# Designing a minibinder for an archaeal flavodoxin family protein

The target was an archaeal flavodoxin family protein: MPATRSVKTLIVYDSVYGNTEKIAKAIGDSIAGSKVLRAYEADYSALKEFDLIIVGSPTHGGRLTEAVKDFLGKIPANSLGNTCVASFDTRASAEGVFMKALINFFGYAAGRIADSLKSKGGLLVAAPEGFILTYSHL

The starting minibinder was: MSKKERKRRKERAEEMLELQKKIKEGKGTKEDAERLKKLQKEGIEDFVKNIKKALKSEDYFKELD

All structures and binding outcomes below are computational predictions, and none has been measured.

## Mutant 1

Gln20→Ala in binder helix 1 was combined with Leu36→Arg, Lys37→Leu and Ile44→Gln in helix 2. Gln20 had hydrogen-bonded to the target's Ser93 and Leu133 backbone, Leu36 and Lys37 had touched its Thr134, and Ile44 had covered its Ile23, Ala26, Ile27 and Phe131.

The set was computed to be unfavorable. Arg36 hydrogen-bonded to Thr134, but Ala20 lost the backbone bonds, Gln44 covered less, and the binder's Gln40 lost its contacts. Placing a polar amide on a hydrophobic patch may have contributed.

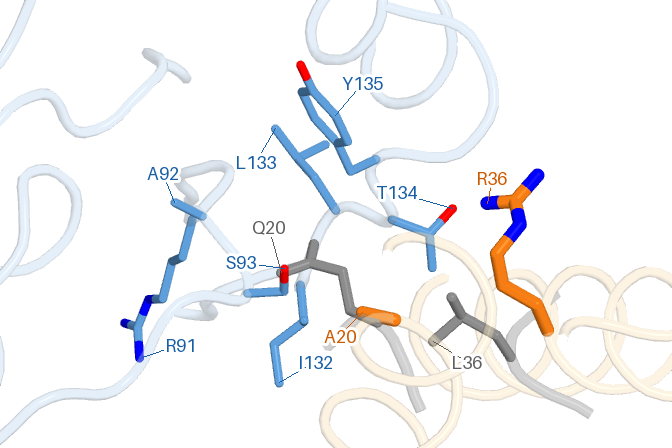
Gln20→Ala and Leu36→Arg near target Ser93 and Thr134, with old side chains gray, new ones orange and target residues blue. Dashes in these pictures mark polar contacts in a single prediction; only those that persist from model to model count as bonds in the text.

## Mutant 2

Gln40→Tyr and Val48→Ala both altered helix 2. Gln40 had touched target Ile23 and Thr134 and hydrogen-bonded to the Ile132 backbone, while Val48 had rested against Ile27, Ser30 and Ile31.

This was a far poorer predicted binder, and its pose shifted. Tyr40 kept the backbone bond but leaned toward Leu133 and Leu138, and Ala48 reached only Ile31. Extra bulk at one site and too little at the other may have unseated the helix.

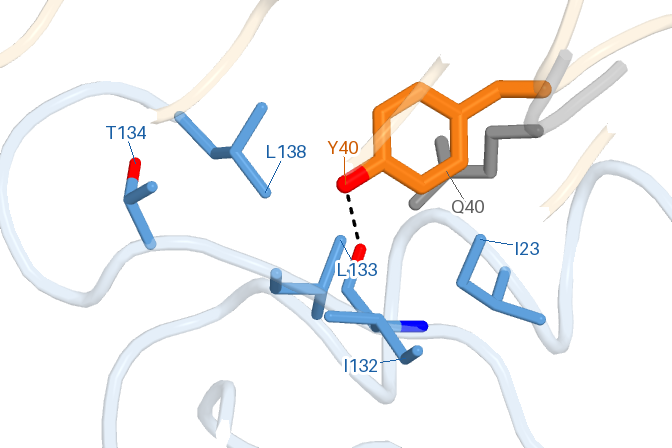
Gln40→Tyr beside target Ile132, Leu133 and Leu138.

## Mutant 3

Lys62→Phe replaced a residue in the binder's tail that had no stable contact with the target.

The mutation was predicted to boost binding and was carried forward. Phe62 made no stable contact either, although the binder's Leu55 now touched target Leu52. The benefit may have been indirect.

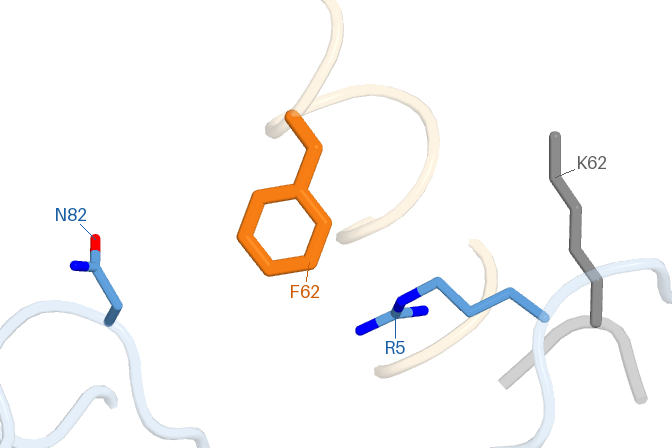
Lys62→Phe near target Arg5 and Asn82, with the old binder overlaid on the new pose.

## Mutant 4

Lys10→Met in helix 1 accompanied Gln40→Asn, Lys52→Arg and Glu58→Ile in helix 2. Lys10 had grazed target Asn104, Gln40 and Lys52 had bonded to the backbone of Ile132 and Ser30 respectively, and Glu58 had touched Cys84 and Leu123.

By the model, this mutant was much less likely to bind than the best design so far. Arg52 preserved its bond, Ile58 kept only Leu123, and Met10 had no lasting contact. Asn40, one methylene shorter than glutamine, lost its bond, plausibly for lack of reach.

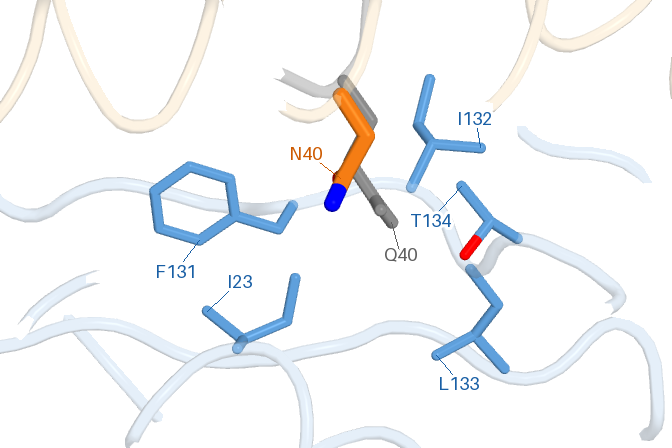
Gln40→Asn beside target Phe131, Ile132 and Thr134.

## Mutant 5

Gln40→Asn was next paired with Lys10→Ile, changing the residue bonded to target Ile132 and the one that skimmed Asn104.

The pair was predicted to diminish binding. Asn40 touched only Thr134, Ile10 made no stable contact, and the binder's Gln20 lost its bond to Ser93. Since Lys10 had contributed so little contact, the shortened amide was the likelier cause.

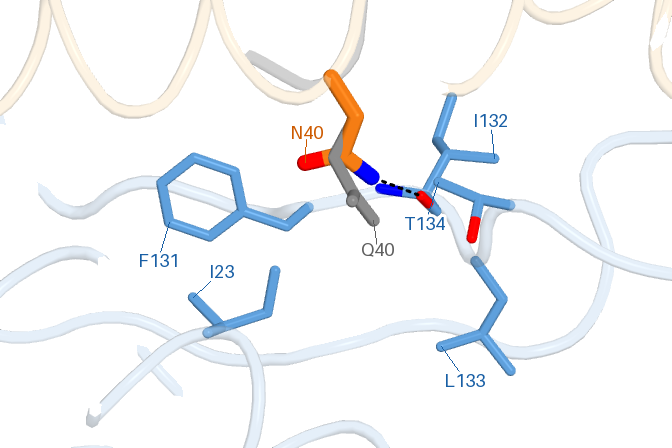
Gln40→Asn with target Ile23, Ile132 and Thr134.

## Mutant 6

Asn50→Asp in helix 2 joined Tyr60→Phe, Phe62→Lys and Glu63→Lys in the tail. Asn50 had brushed target Val125, and the others had no persistent contacts.

Predicted binding was about unchanged. Asp50 grazed Val125 and Ala126, the new tail residues stayed unengaged, and the binder's Arg9 lost its salt bridge to target Glu129. The contacts did not explain why reversing Lys62→Phe was tolerated here.

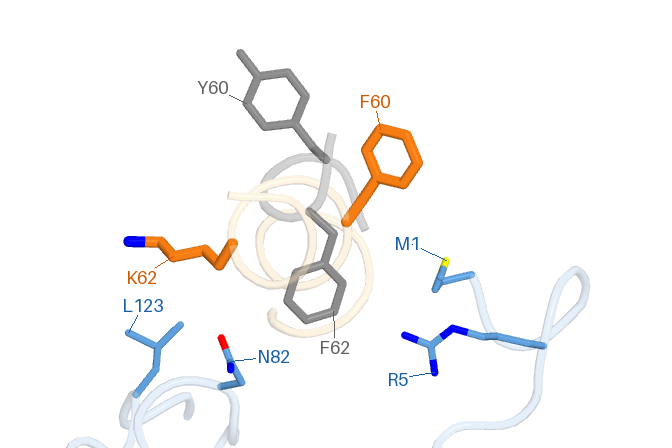
Tyr60→Phe and Phe62→Lys near target Arg5, Asn82 and Leu123.

## Mutant 7

Ala13→Tyr in helix 1 came with Asp59→Gly in the tail. Ala13 had scarcely reached target Ile132, and Asp59 had formed a salt bridge with Arg5.

The result was a better predicted binder and became the best design so far. Tyr13 lay against Ile132 and Arg91 and hydrogen-bonded to the latter, while Gly59 gave up the salt bridge. A ring with a polar tip probably suited this mixed surface, though glycine may also have helped the tail settle.

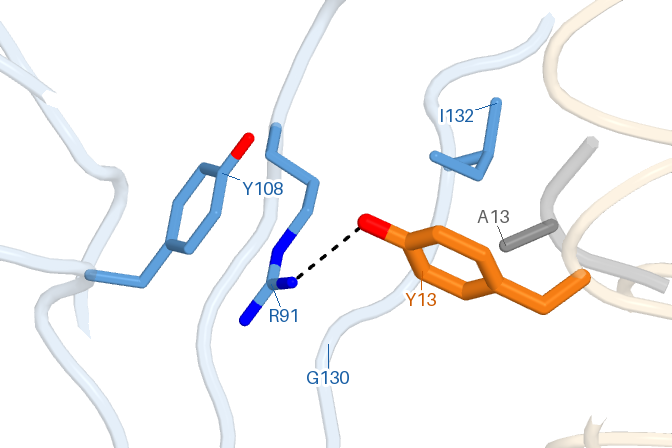
Ala13→Tyr beside target Arg91 and Ile132.

## Mutant 8

Gln20→Arg and Ala54→Ser changed one residue in each helix. Gln20 had touched target Ala92 and Ile132 and bonded to the Ser93 and Leu133 backbone, while Ala54 had sat against Val125.

The combination was computed to be strongly unfavorable. The binder moved, leaving Arg20 at target Gly81, Ser54 without a stable partner and Tyr13 detached from Arg91. The contacts did not reveal what drove the shift.

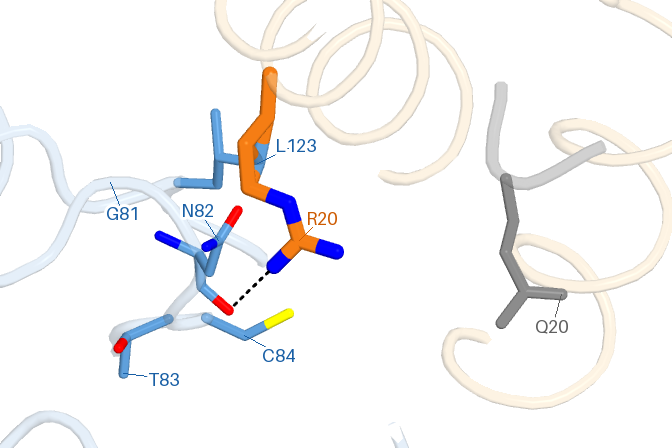
Gln20→Arg near target Gly81 and Asn82, with the old binder overlaid on the new pose.

## Mutant 9

The mutations were Arg9→Tyr and Tyr13→Gln in helix 1, Val48→Leu in helix 2 and Phe62→Ile in the tail. Arg9 had bonded to target Pro128 and Glu129, and Tyr13 to Arg91. Val48 had touched Ile27, Ser30 and Ile31, and Phe62 by now touched Val7 and Ile31.

The model made this mutant less likely to bind. Tyr9 hydrogen-bonded to Glu129 and Ile62 preserved the tail contacts, but Gln13 bonded to the Gly130 backbone instead of Arg91, and Leu48 retained only Ile31. Poorer packing at 13 and 48 was a plausible cause.

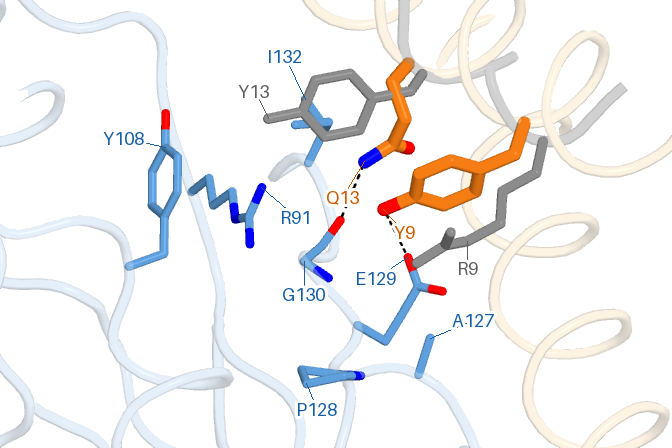
Tyr13→Gln and Arg9→Tyr near target Arg91, Glu129 and Gly130.

## Mutant 10

Ile23→Leu in binder helix 1 was paired with Glu58→Gln in helix 2. The isoleucine had rested on target Tyr135, and Glu58 no longer had a stable contact.

The pair was computed to be neutral. Leu23 kept Tyr135 and added Leu138, while Gln58 only grazed Cys84 and Leu123. Either aliphatic isomer apparently suited the tyrosine ring.

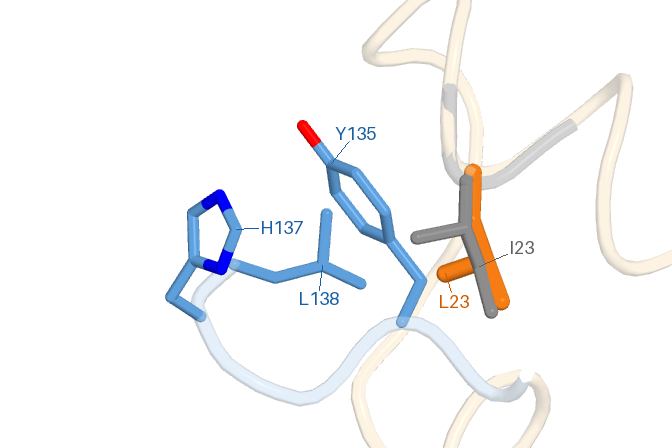
Ile23→Leu beside target Tyr135 and Leu138.

## Mutant 11

Here Ile23→Leu accompanied Ala54→Ser, replacing the binder residues against target Tyr135 and Val125.

Predicted binding hardly moved. Both contacts survived, and Ser54 added a hydrogen bond to the Val125 backbone. Serine was evidently small enough to fit, but its bond brought no clear net gain.

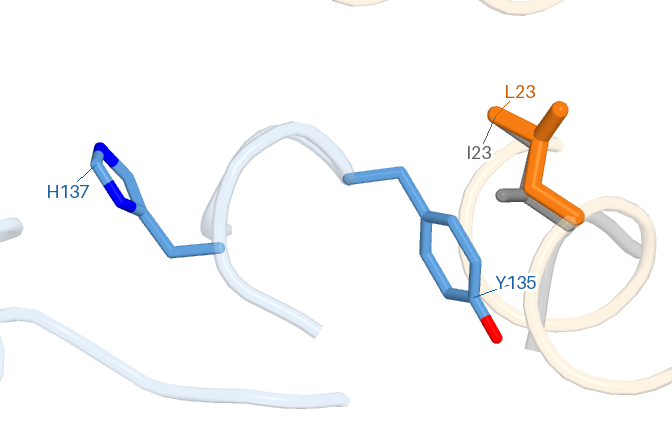
Ile23→Leu near target Tyr135 and His137.

## Mutant 12

Gln20→Tyr and Leu55→Trp put an aromatic residue in each helix. Gln20 had bonded to the target's Ser93 and Leu133 backbone, and Leu55 had nestled among Val7, Leu52, Cys84 and Val125.

These mutations were predicted to diminish binding. Tyr20 touched Ala92, Ile132 and Leu133 without hydrogen bonds, Trp55 lost Val125, and the binder's Tyr60 left target Val7 and Asp51. The indole may have crowded a pocket better sized for leucine.

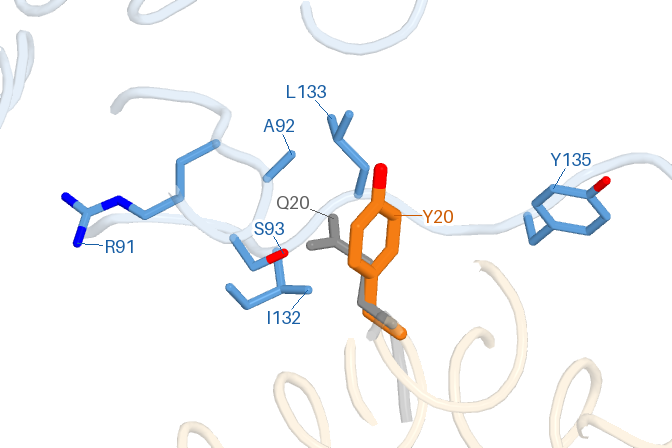
Gln20→Tyr beside target Ala92, Ile132 and Leu133.

## Mutant 13

Leu36→Thr and Lys37→Ala shortened neighboring helix 2 residues that had both touched target Thr134.

This was an equally good predicted binder, more or less. Thr36 kept the contact and Ala37 lost it, suggesting that this edge of the interface did not need long side chains.

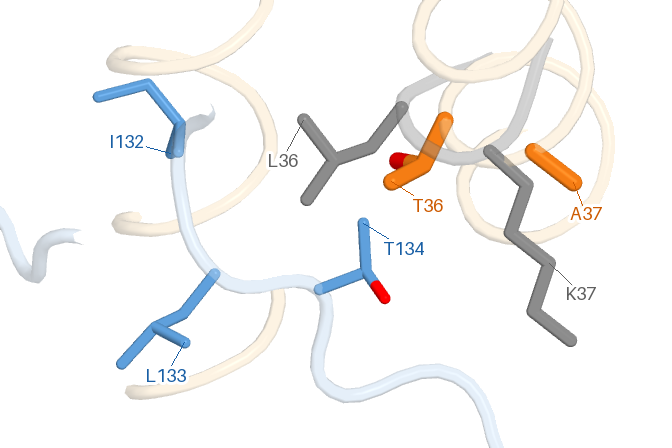
Leu36→Thr and Lys37→Ala near target Thr134.

## Mutant 14

Gln20→Arg was combined with Ala54→Val, Leu55→Val and Phe62→Tyr. Gln20 had bonded to the target's Ser93 and Leu133 backbone. Ala54 had touched Val125, Leu55 the pocket around Leu52, and Phe62 Val7 and Ile31.

This mutant was far less likely to bind, by the model. No reliable pose emerged, so new contacts could not be read. Adjacent β-branched valines may have destabilized helix 2 or spoiled its fit.

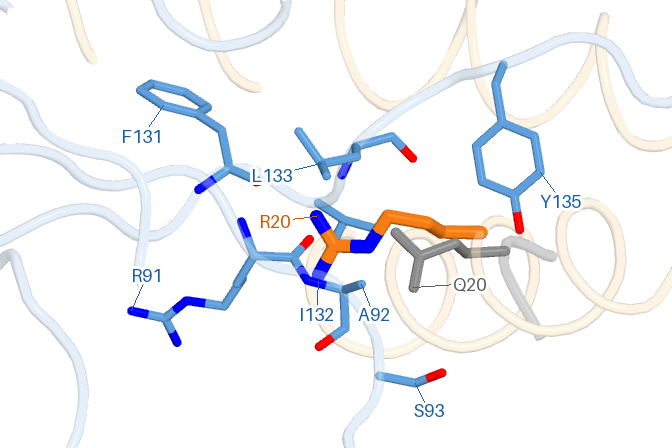
Gln20→Arg near target Ala92, Ser93 and Leu133, with the mutant overlaid on the earlier design's pose.

## Mutant 15

Gln20→Arg was made alone, replacing the amide bonded to target Ser93 and Leu133.

The mutation was computed to make little difference. Arg20 kept the Leu133 bond and traded Ser93 for packing and a hydrogen bond with Tyr135, apparently an even exchange. Arginine alone therefore did not account for mutants 8 and 14.

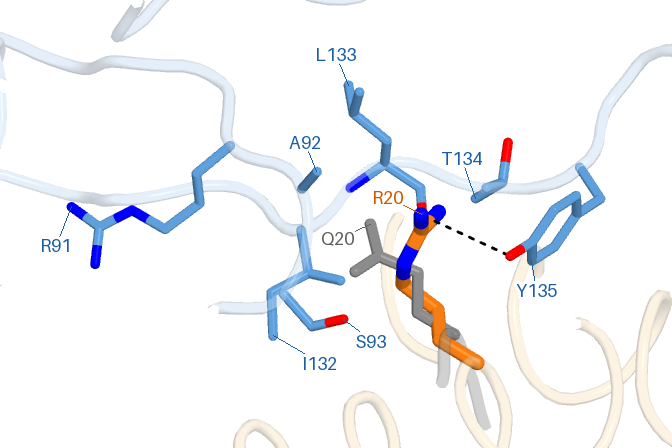
Gln20→Arg beside target Leu133 and Tyr135.

## Mutant 16

Ile23→Leu was also made alone, at the binder position resting on target Tyr135.

Predicted binding stayed level. Leucine made the same contact, supporting the idea that branching mattered little here.

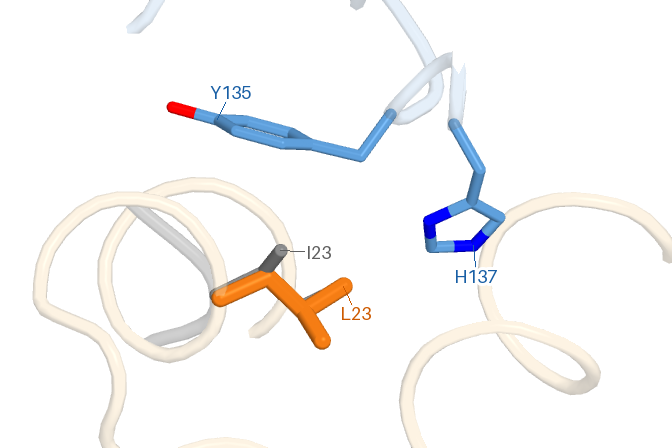
Ile23→Leu with target Tyr135 and His137.

## Mutant 17

Gln20→Arg was joined by Asn50→Asp, Ala54→Ser and Glu58→Gln along helix 2. Gln20 had bonded to target Ser93 and Leu133, Asn50 had grazed Val125, Ala54 had rested on it, and Glu58 had no stable partner.

Together they were computed to be favorable, and all were carried forward. Arg20 bonded to Leu133 and Tyr135, Ser54 stayed on Val125, and Asp50 and Gln58 brushed the surface nearby. The binder's Phe47 and Ile51 gained target Ala126 and Ile54 respectively, although Arg9 lost its salt bridge.

Helix 2 may have seated more closely. No single mutation could take the credit, since each had appeared in a neutral mutant, and the contrast with mutant 8 remained unexplained.

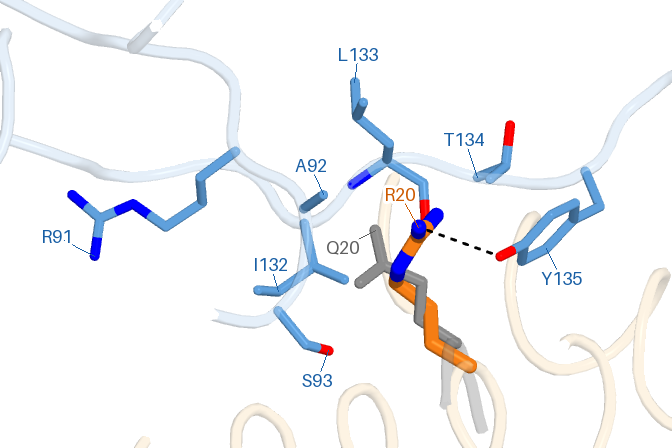
Gln20→Arg among target Ala92, Ile132, Leu133 and Tyr135.

## Mutant 18

Arg20→Val replaced the side chain that touched target Ala92 and Ile132 and bonded to Leu133 and Tyr135.

The mutant was predicted to bind about as well as the best design so far. Val20 touched only Ser93, while the binder's Lys24 picked up Tyr135 and its Ile44 picked up Ile27. Arginine's hydrogen bonds thus seemed dispensable, perhaps because other contacts compensated.

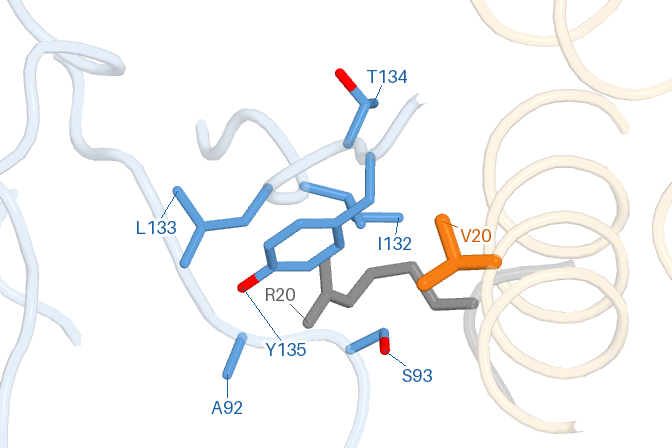
Arg20→Val near target Ser93 and Tyr135.

## Mutant 19

Tyr13→Glu and Arg20→Trp in helix 1 came with Phe47→Leu in helix 2 and Leu64→Phe in the tail. Tyr13 had bonded to target Arg91, Arg20 to Leu133 and Tyr135, and Leu64 had touched Ala32. Phe47 had filled a pocket including Ile27, Ile54, Ala86, Phe88 and Phe131.

A much poorer predicted binder resulted, in a different pose. Glu13 had no stable contact, Trp20 lay at Asn82, Leu47 touched only Ile31, and Phe64 grazed Tyr17 and Asn19. Losing the aromatic anchor at 47 was a likely contributor, though it was not tested alone.

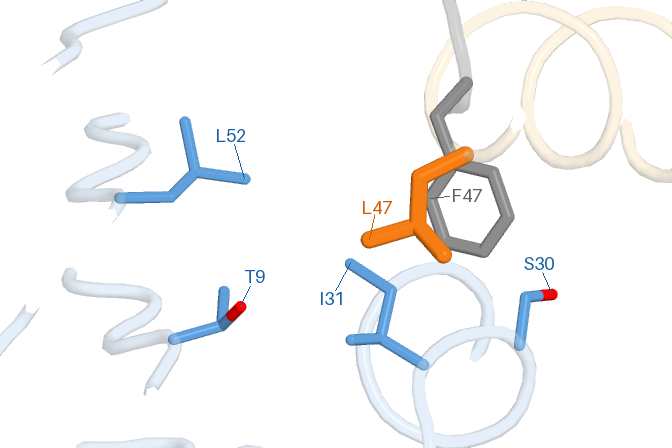
Phe47→Leu near target Ser30, Ile31 and Leu52, with the old binder overlaid on the new pose.

## What the predictions favor

The best design overall was mutant 17: MSKKERKRRKERYEEMLELRKKIKEGKGTKEDAERLKKLQKEGIEDFVKDIKKSLKSQGYFFELD

It carried Ala13→Tyr, Gln20→Arg, Asn50→Asp, Ala54→Ser, Glu58→Gln, Asp59→Gly and Lys62→Phe. It was a far better predicted binder than the starting design, with a confidently modelled interface.

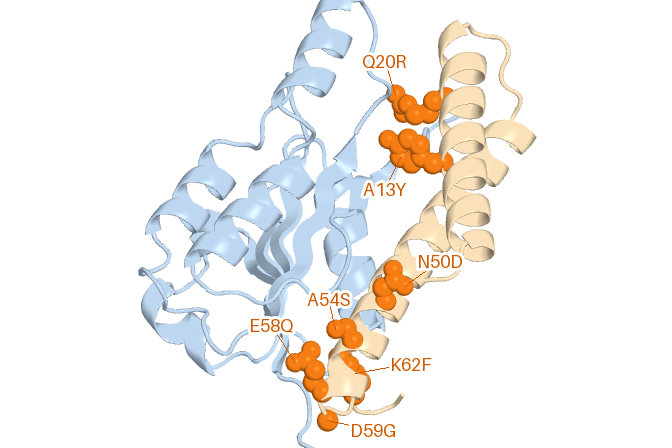
The final complex, with the target pale blue, the binder pale orange and side chains that differ from the start as orange spheres.

The predictions favored a hydrophobic face on binder helix 2, with Phe47 deep among the target's helix and strand residues, flanked by Ile44, Val48, Ile51 and Leu55. They also favored glutamine at 40, long enough to reach the target's Ile132 backbone, and a small residue at 54 against Val125.

On helix 1, the preferred design placed Tyr13 against target Arg91 and Ile132, with Met16 and Leu17 also covering Ile132. Binder position 20 accepted glutamine, arginine or valine depending on background, 23 accepted isoleucine or leucine, and 36 and 37 tolerated shorter residues. The tail, including Phe62, lay along target residues 4–7, Ile31 and Ala32.

The predictions argued against resizing positions 40, 48 or 55, making 44 polar, and removing the rings at 13 or 47. Each of those changes was tested alongside others, so these cautions rest on inference.